# Mutating a minibinder against a heme iron utilization protein

The target is a heme iron utilization protein from Alphaproteobacteria.

Target sequence: MTIDDREKSSGLIVRRLIRTSCSAALATVDGESSGTPYASMVLTACTLDGSPLMLLSDLARHSRNLGADARASILFGKLGSEALNQTRATVIGRIEQADDELARARFLRRHANARDQMMFADFRLYRMHVESVHFIAGFGRIETLPADDVVLNGPDHSALAAAEQDIVDHMNSDHGDAVHAYAHILADRHGKDWEMIGIDPEGIDLMRFDADARVDFTQPVEDPQSARAELVRLAKAARNQAHN

Starting binder sequence: MKKEEIKKIVERLKILFKEFVEELEKILKENKDLTEDEKEKIRSMIRNKKFLQSLLDETYGDVLKE

Structure prediction before any mutation:
């Protein structure tokens, strides 16, 4: 956790962790083994409001477990020797199949490298209905949060969701220089071939073949018009910083 | 799609991914004209195909053993 993270609400920190994660550990209830906890690694994305999304095969054990018992948790955090020094969150709730083509597209944009395998007919989109979150960050910050602190509340985001693909396509095809500047100047990244993969009320997500990045908005955007205006503002801000 | 059809497709994909990785590794060893950027993109492709092999195993491992 950085100094800036200490100043943010715990819900915002958790939601941002969900938005910037590409994978997580999923725990399901294995009813075929008398309710034994079953852990697996899954690829993740999220809805515009930050609800976790997964694209899972019907034939995978975690999918059979979820079909029998929707209770689940997802651990967002990095593994490795420094895992206990990292911000992490256990997101608790119920995971059920979702019929949402726009959310499915969000998942596939984040996971373009697995797209062909996840287009098999046995893959289904799953969404977690978040019930609570156990959040751990450095310096003894340990909190249990209600879902309303983590899943973004507010006005209907359906118009932004419906426009998202067009915004992403337009930025990548016609404004690659702006996307590059977002990654390099605003997100302090290196390398070429950065693409925009998503936009939500709180920011944009960027990706290249081996790295990802996020640029947060200073104020939420709630519709396509204000989203496009904010993208113009960010491009101008990036150009001004580059000329300094 | 039936389990047997999925099993057949998955087994073929695993073979193709292995062959693709082998060709990419050969290119890295033998092509002296690659820039460092080109080498890193090829290494990333190898990592991705190995990741996809692991994804197939995680997803379909139980079905493949039946």

Nothing here is measured in a lab: every structure and every outcome is a computed prediction.

## The second helix at target L59, R61 and D122

With D37->E and Y60->I, predicted binding comes out weaker than for the reference, meaning the best design so far, here the starting binder. Binder Y60 rests against target S57, L59, F120 and D122 and hydrogen-bonds to D122, while binder D37 only grazes target K192. The mutant cannot be placed reliably on the target, perhaps because isoleucine offers neither a flat ring nor a hydroxyl.

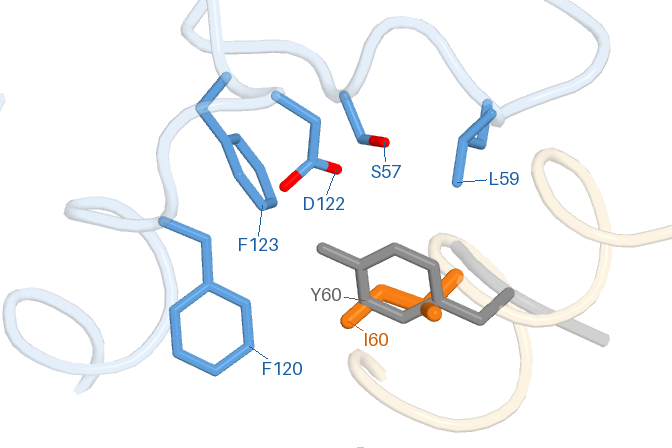
Y60->I on the reference pose, with the old side chain gray, the new one orange and target S57, L59, F120, D122 and F123 blue. Only one of the repeated predictions is pictured each time, with dashes for its possible hydrogen bonds; the description keeps to bonds found in a majority of the models.

It seems that E58->V, Y60->W and D62->Q, when placed in the reference, are unfavorable to predicted binding. The mutant's position is uncertain. Neutral glutamine cannot reproduce the salt bridges from binder D62 to target R61 and R64, and tryptophan may be too bulky for the tyrosine's site. Binder E58 has only light contacts to lose.

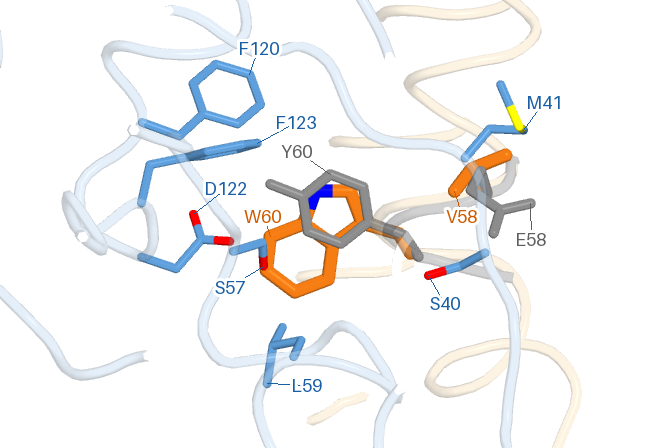
Y60->W and E58->V on the reference pose, near target S40, M41, L59 and D122.

If K3->L, L52->T and Y60->V are made, the binder is expected to bind worse. Binder K3 has no lasting contact, but L52 lies against target A114 and Q117. No dependable pose emerges. Threonine and valine are smaller than the residues they replace and less suited to a helix, which may contribute.

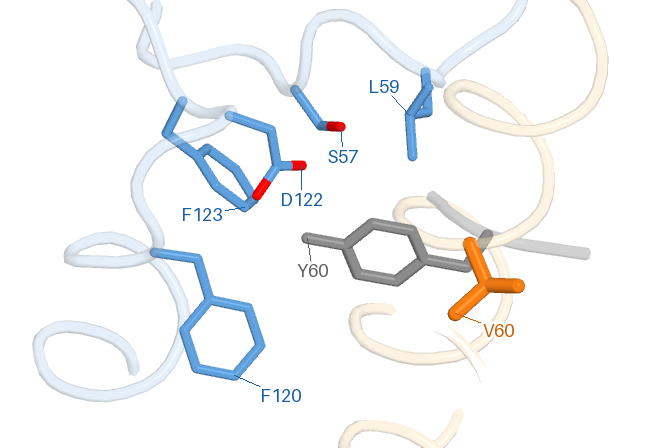
Y60->V on the reference pose, near target S57, L59, F120 and D122.

In the prediction, the mutant with L52->S, Y60->F and D62->E seems to bind less strongly than the reference. Phenylalanine keeps the ring and glutamate the charge, yet the binding mode is unresolved. Losing the hydroxyl that reaches target D122 could matter, as could losing the leucine's nonpolar surface. The starting binder remains the reference.

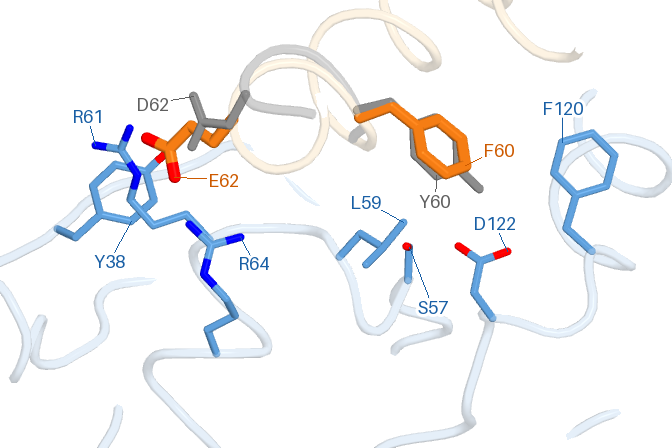
Y60->F and D62->E on the reference pose, near target L59, R61, R64 and D122.

## The patch around target L43, M118 and F123

With L55->F and V63->L, predicted binding comes out stronger, and this mutant becomes the reference. Binder L55 only brushes target A114, whereas F55 reaches target L43, Q117, M118 and F123, a largely nonpolar patch suited to an aromatic ring. Binder position 63 loosens its contact with target L59, and binder R47 gains a salt bridge to target D210. F55 is the likelier contributor, though it is not tested alone.

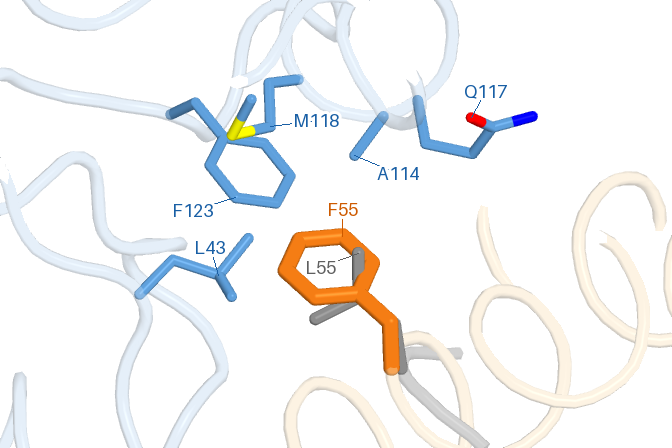
L55->F among target L43, A114, Q117, M118 and F123.

Placed in the reference, F17->H, N48->S and F55->L seem unfavorable to modelled binding. Binder position 17 still grazes target Q117, and position 48 still hydrogen-bonds to target N113. Leucine, however, only skims the patch that the ring covers, and binder E58 loses a hydrogen bond to the target M41 backbone. This supports a role for F55 without isolating it.

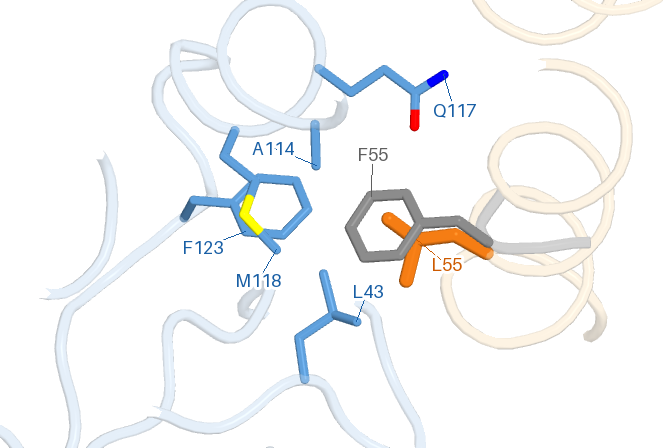
F55->L among target L43, A114, Q117, M118 and F123.

## The target loops at F209 and A114

If S44->A and S54->G are made, the binder is predicted to bind better, and both mutations carry forward. Binder position 44 meets target F209 before and after, and position 54 has no steady partner, so the contacts do not explain the gain. Alanine may help by favoring a helix and presenting a small nonpolar surface.

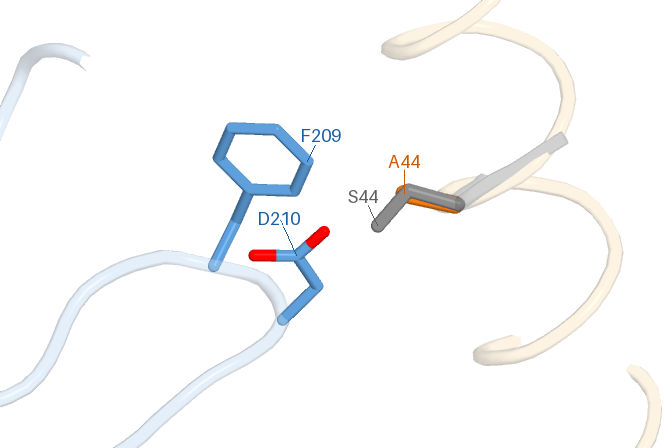
S44->A beside target F209 and D210.

The mutant with L52->A, L56->Q and E58->L seems, by computation, to bind far less strongly than the reference. In the reference, binder L52 covers target A114 and Q117, binder L56 brushes Q117, and binder E58 lies along target S40 and M41, hydrogen-bonding to the latter's backbone. The mutant has no trustworthy placement, possibly because alanine lacks the reach and a leucine side chain cannot make that bond.

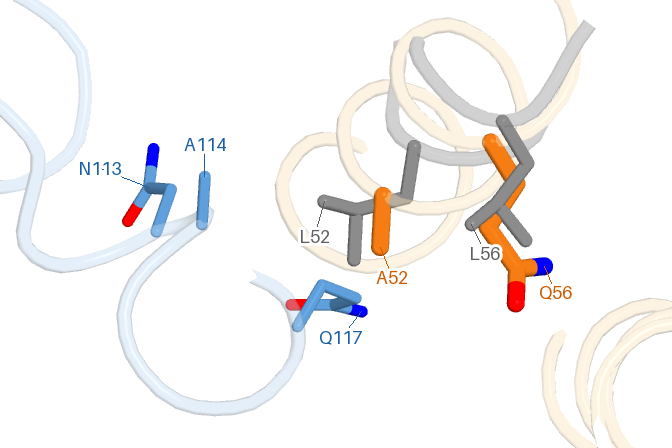
L52->A and L56->Q near target N113, A114 and Q117.

With E40->R, A44->L and L52->F, predicted binding comes out weaker. Binder E40 forms a salt bridge with target R208, and arginine turns this into a meeting of positive charges. Binder L44 touches target D210 as well as F209, and binder F52 shifts from target Q117 toward N113. Salt bridges from binder K41 to target D193 and binder R47 to target D210 also disappear, so poorer charge pairing is a plausible cause.

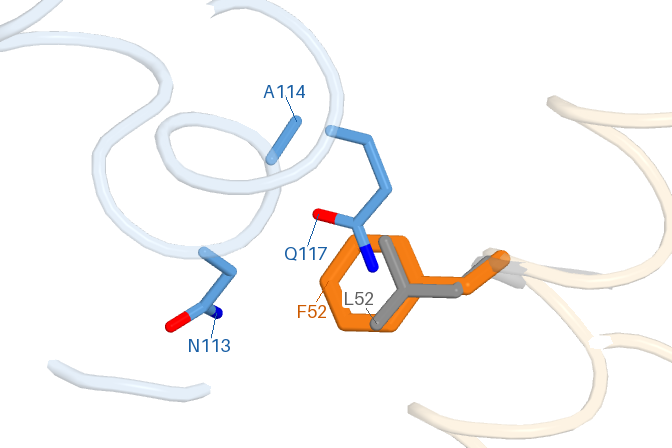
L52->F near target N113, A114 and Q117.

## The target backbone at S57 and A60

It seems that V21->A, N48->I and T59->Q are favorable to predicted binding, and all three enter the reference. Binder T59 hardly reaches the target. The longer Q59 settles against target S57 and F123 and hydrogen-bonds to the S57 backbone, while its own backbone bonds to that of target A60. Binder position 48 trades a hydrogen bond for packing at target N113, and position 21 stays out of contact. The new backbone bonds may explain the gain, but the credit cannot be divided.

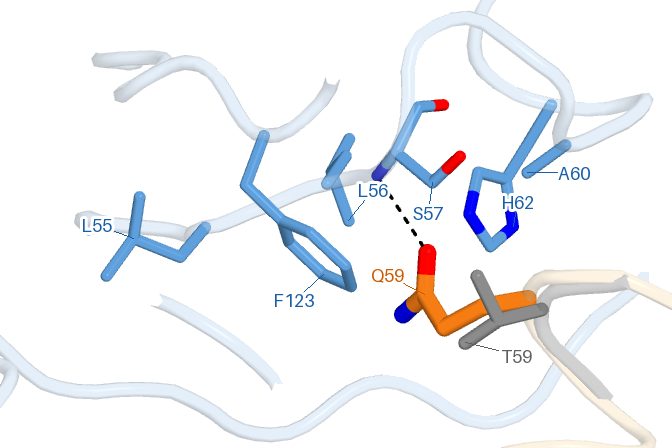
T59->Q among target S57, A60, H62 and F123.

If Q59->Y and Y60->V are made, the binder is expected to bind far worse. These mutations remove both the amide that bonds to target S57 and the hydroxyl that bonds to target D122. The complex is too uncertain to read contacts from, but a tyrosine one position earlier apparently does not substitute for binder Y60.

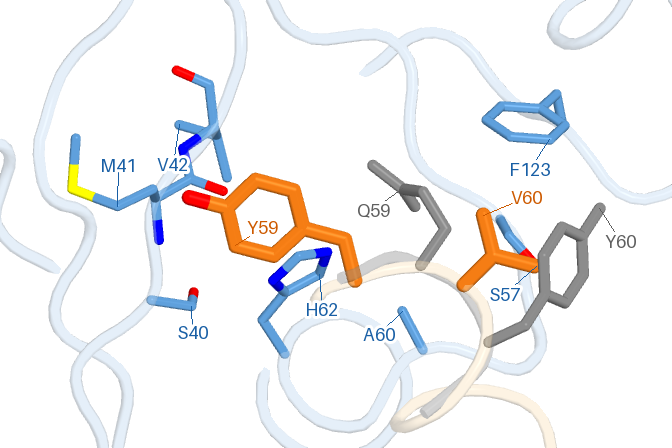
Q59->Y and Y60->V on the reference pose, near target M41, S57, A60, H62 and F123.

## Around target R208 and Q117

The mutant with F20->E, E25->K and K41->D seems to bind more strongly in the prediction, and it becomes the reference. Binder positions 20 and 25 make no steady target contact. Reversing the charge at 41 switches its salt bridge from target D193 to target R208 and preserves contact with target F209, which binder I48 now also meets. These gains may outweigh the nearness of binder D41 to the negative target D210 and the loss of binder R47's salt bridge.

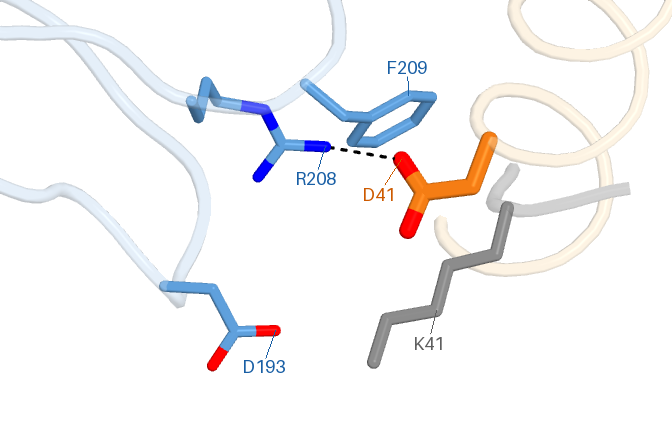
K41->D near target D193, R208 and F209.

With K29->R and L56->M, predicted binding comes out about equal, so the reference stays. Binder position 29 remains outside the interface, and methionine at 56 leans on target Q117 as leucine does. Both mutations conserve side-chain character, which probably explains the tolerance.

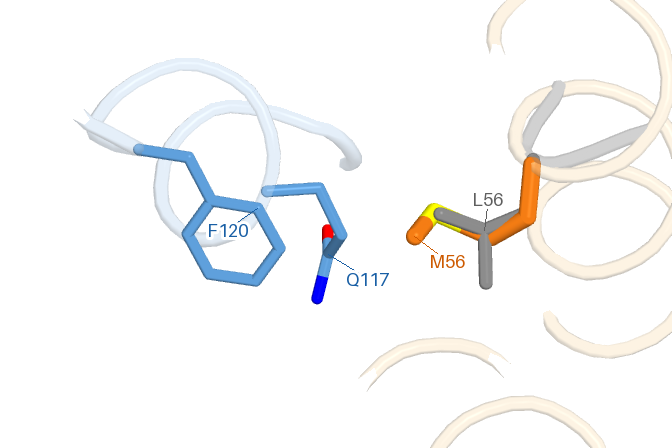
L56->M beside target Q117 and F120.

When placed in the reference, I9->K, F17->N and D41->M seem unfavorable to computed binding. Binder M41 keeps contact with target F209 but cannot pair with target R208, and binder N17 loses the ring's contact with target Q117. Binder K9 still meets target F120, though it brings a charge to a nonpolar contact. Binder R47 regains its salt bridge to target D210, apparently without making up the difference.

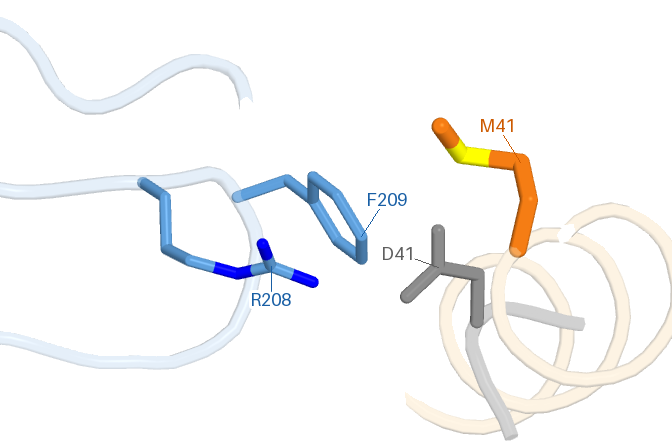
D41->M beside target R208 and F209.

## Along the second helix

If F17->Y, L52->H and D62->Y are made, the binder is predicted to bind far worse. New hydrogen bonds join binder Y17 to target Q117 and binder H52 to the target N113 backbone. However, the salt bridges to target R61 and R64 vanish, along with the leucine's contact on target A114 and binder Q59's backbone bond to target A60. Added hydrogen bonds need not repay such losses, since polar groups must give up water to form them.

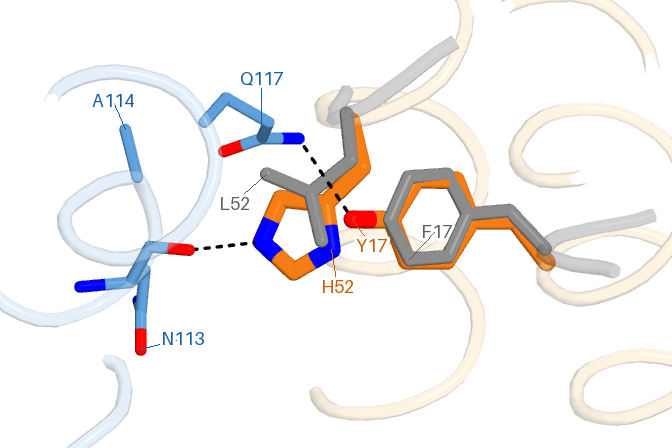
L52->H and F17->Y near target N113, A114 and Q117.

It seems from the prediction that the mutant with L52->F and Y60->E binds far less strongly. No reliable pose is found. Glutamate would replace the tyrosine's hydrogen bond with a negative charge beside target D122, and phenylalanine may fit poorly where binder L52 meets target A114.

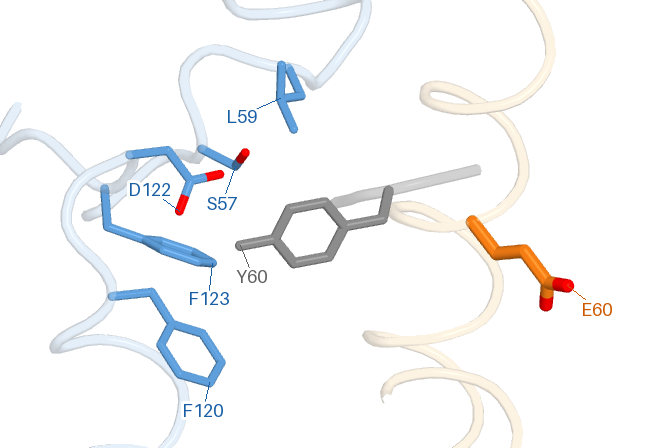
Y60->E near target S57, L59, F120, D122 and F123.

With K3->M, F55->I and Q59->Y, modelled binding comes out much weaker. Binder I55 retains only target L43 from the ring's broad patch, and binder M3 eases away from target L59. Binder Y59 finds target H62, M118 and F123 and bonds to the L43 backbone, but gives up the bonds to target S57 and A60. Its new contacts do not appear to compensate for the combined losses.

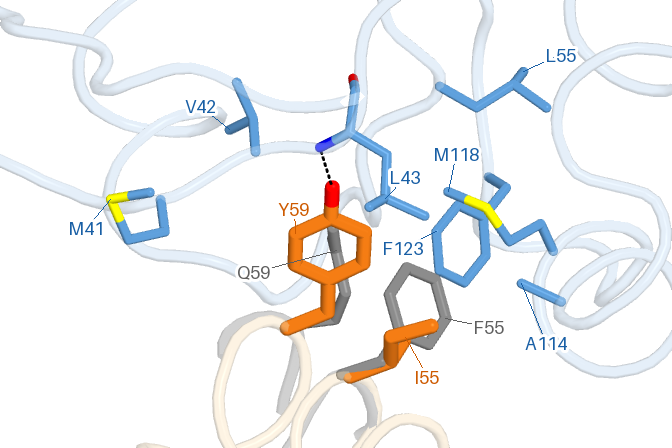
Q59->Y and F55->I among target L43, A114, M118 and F123.

It seems that F17->M, A44->E and L56->Y are strongly unfavorable to predicted binding. Binder positions 17 and 56 both stay against target Q117. Binder E44, however, puts a negative charge beside target D210, while binder D41 loses its salt bridge to target R208 and binder I48 leaves target F209. Repulsion and added bulk may be disturbing the fit at this loop.

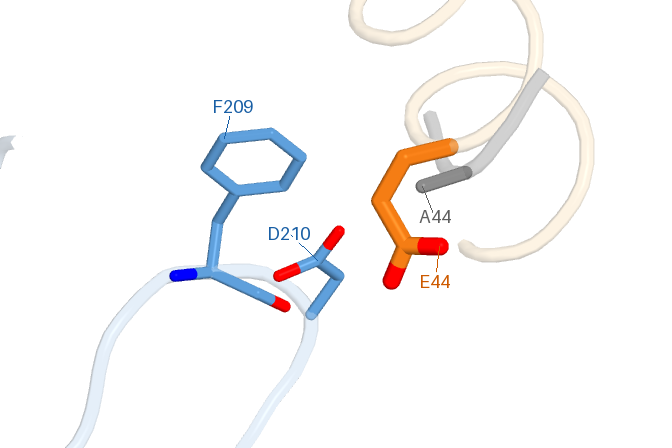
A44->E beside target F209 and D210.

## The whole interface

The best design carries F20->E, V21->A, E25->K, K41->D, S44->A, N48->I, S54->G, L55->F, T59->Q and V63->L. It is predicted to bind far better than the starting binder, with a confidently modelled interface.

Final binder sequence: MKKEEIKKIVERLKILFKEEAEELKKILKENKDLTEDEKEDIRAMIRIKKFLQGFLDEQYGDLLKE

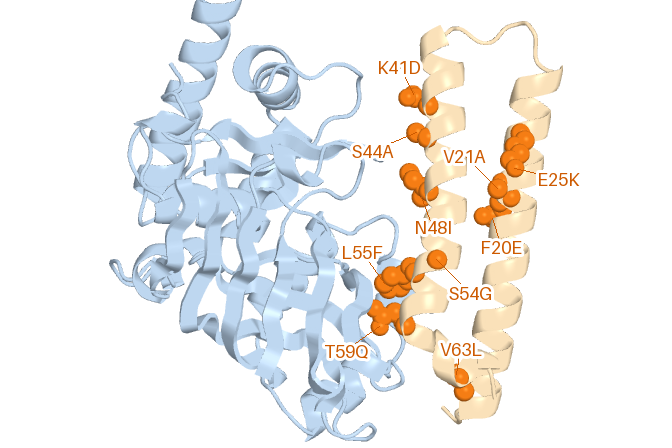
The final complex, with the target pale blue, the binder pale orange and the side chains that differ from the start as orange spheres.

The predictions favor an interface carried mainly by the binder's second helix, although each position's role is inferred from mutations made in groups. At its center, they favor phenylalanine at 55 for target L43, M118 and F123, glutamine at 59 for the target backbone at S57 and A60, and tyrosine at 60 for target L59 and D122. Leucine at 52 covers target A114, and aspartate at 62 pairs with target R61 and R64.

Around target F209, the favored binder residues are a small alanine at 44, a nonpolar isoleucine at 48 and an aspartate at 41 that reaches target R208. The first helix adds nonpolar support, with binder I9 and L13 on target F120 and binder F17 on target Q117.

The predictions argue against replacing binder L52, Y60 or D62, since every mutant that does so fares worse. They also disfavor aliphatic residues at 55, tyrosine at 59, bulky or acidic residues at 44, and a positive charge at 40 facing target R208.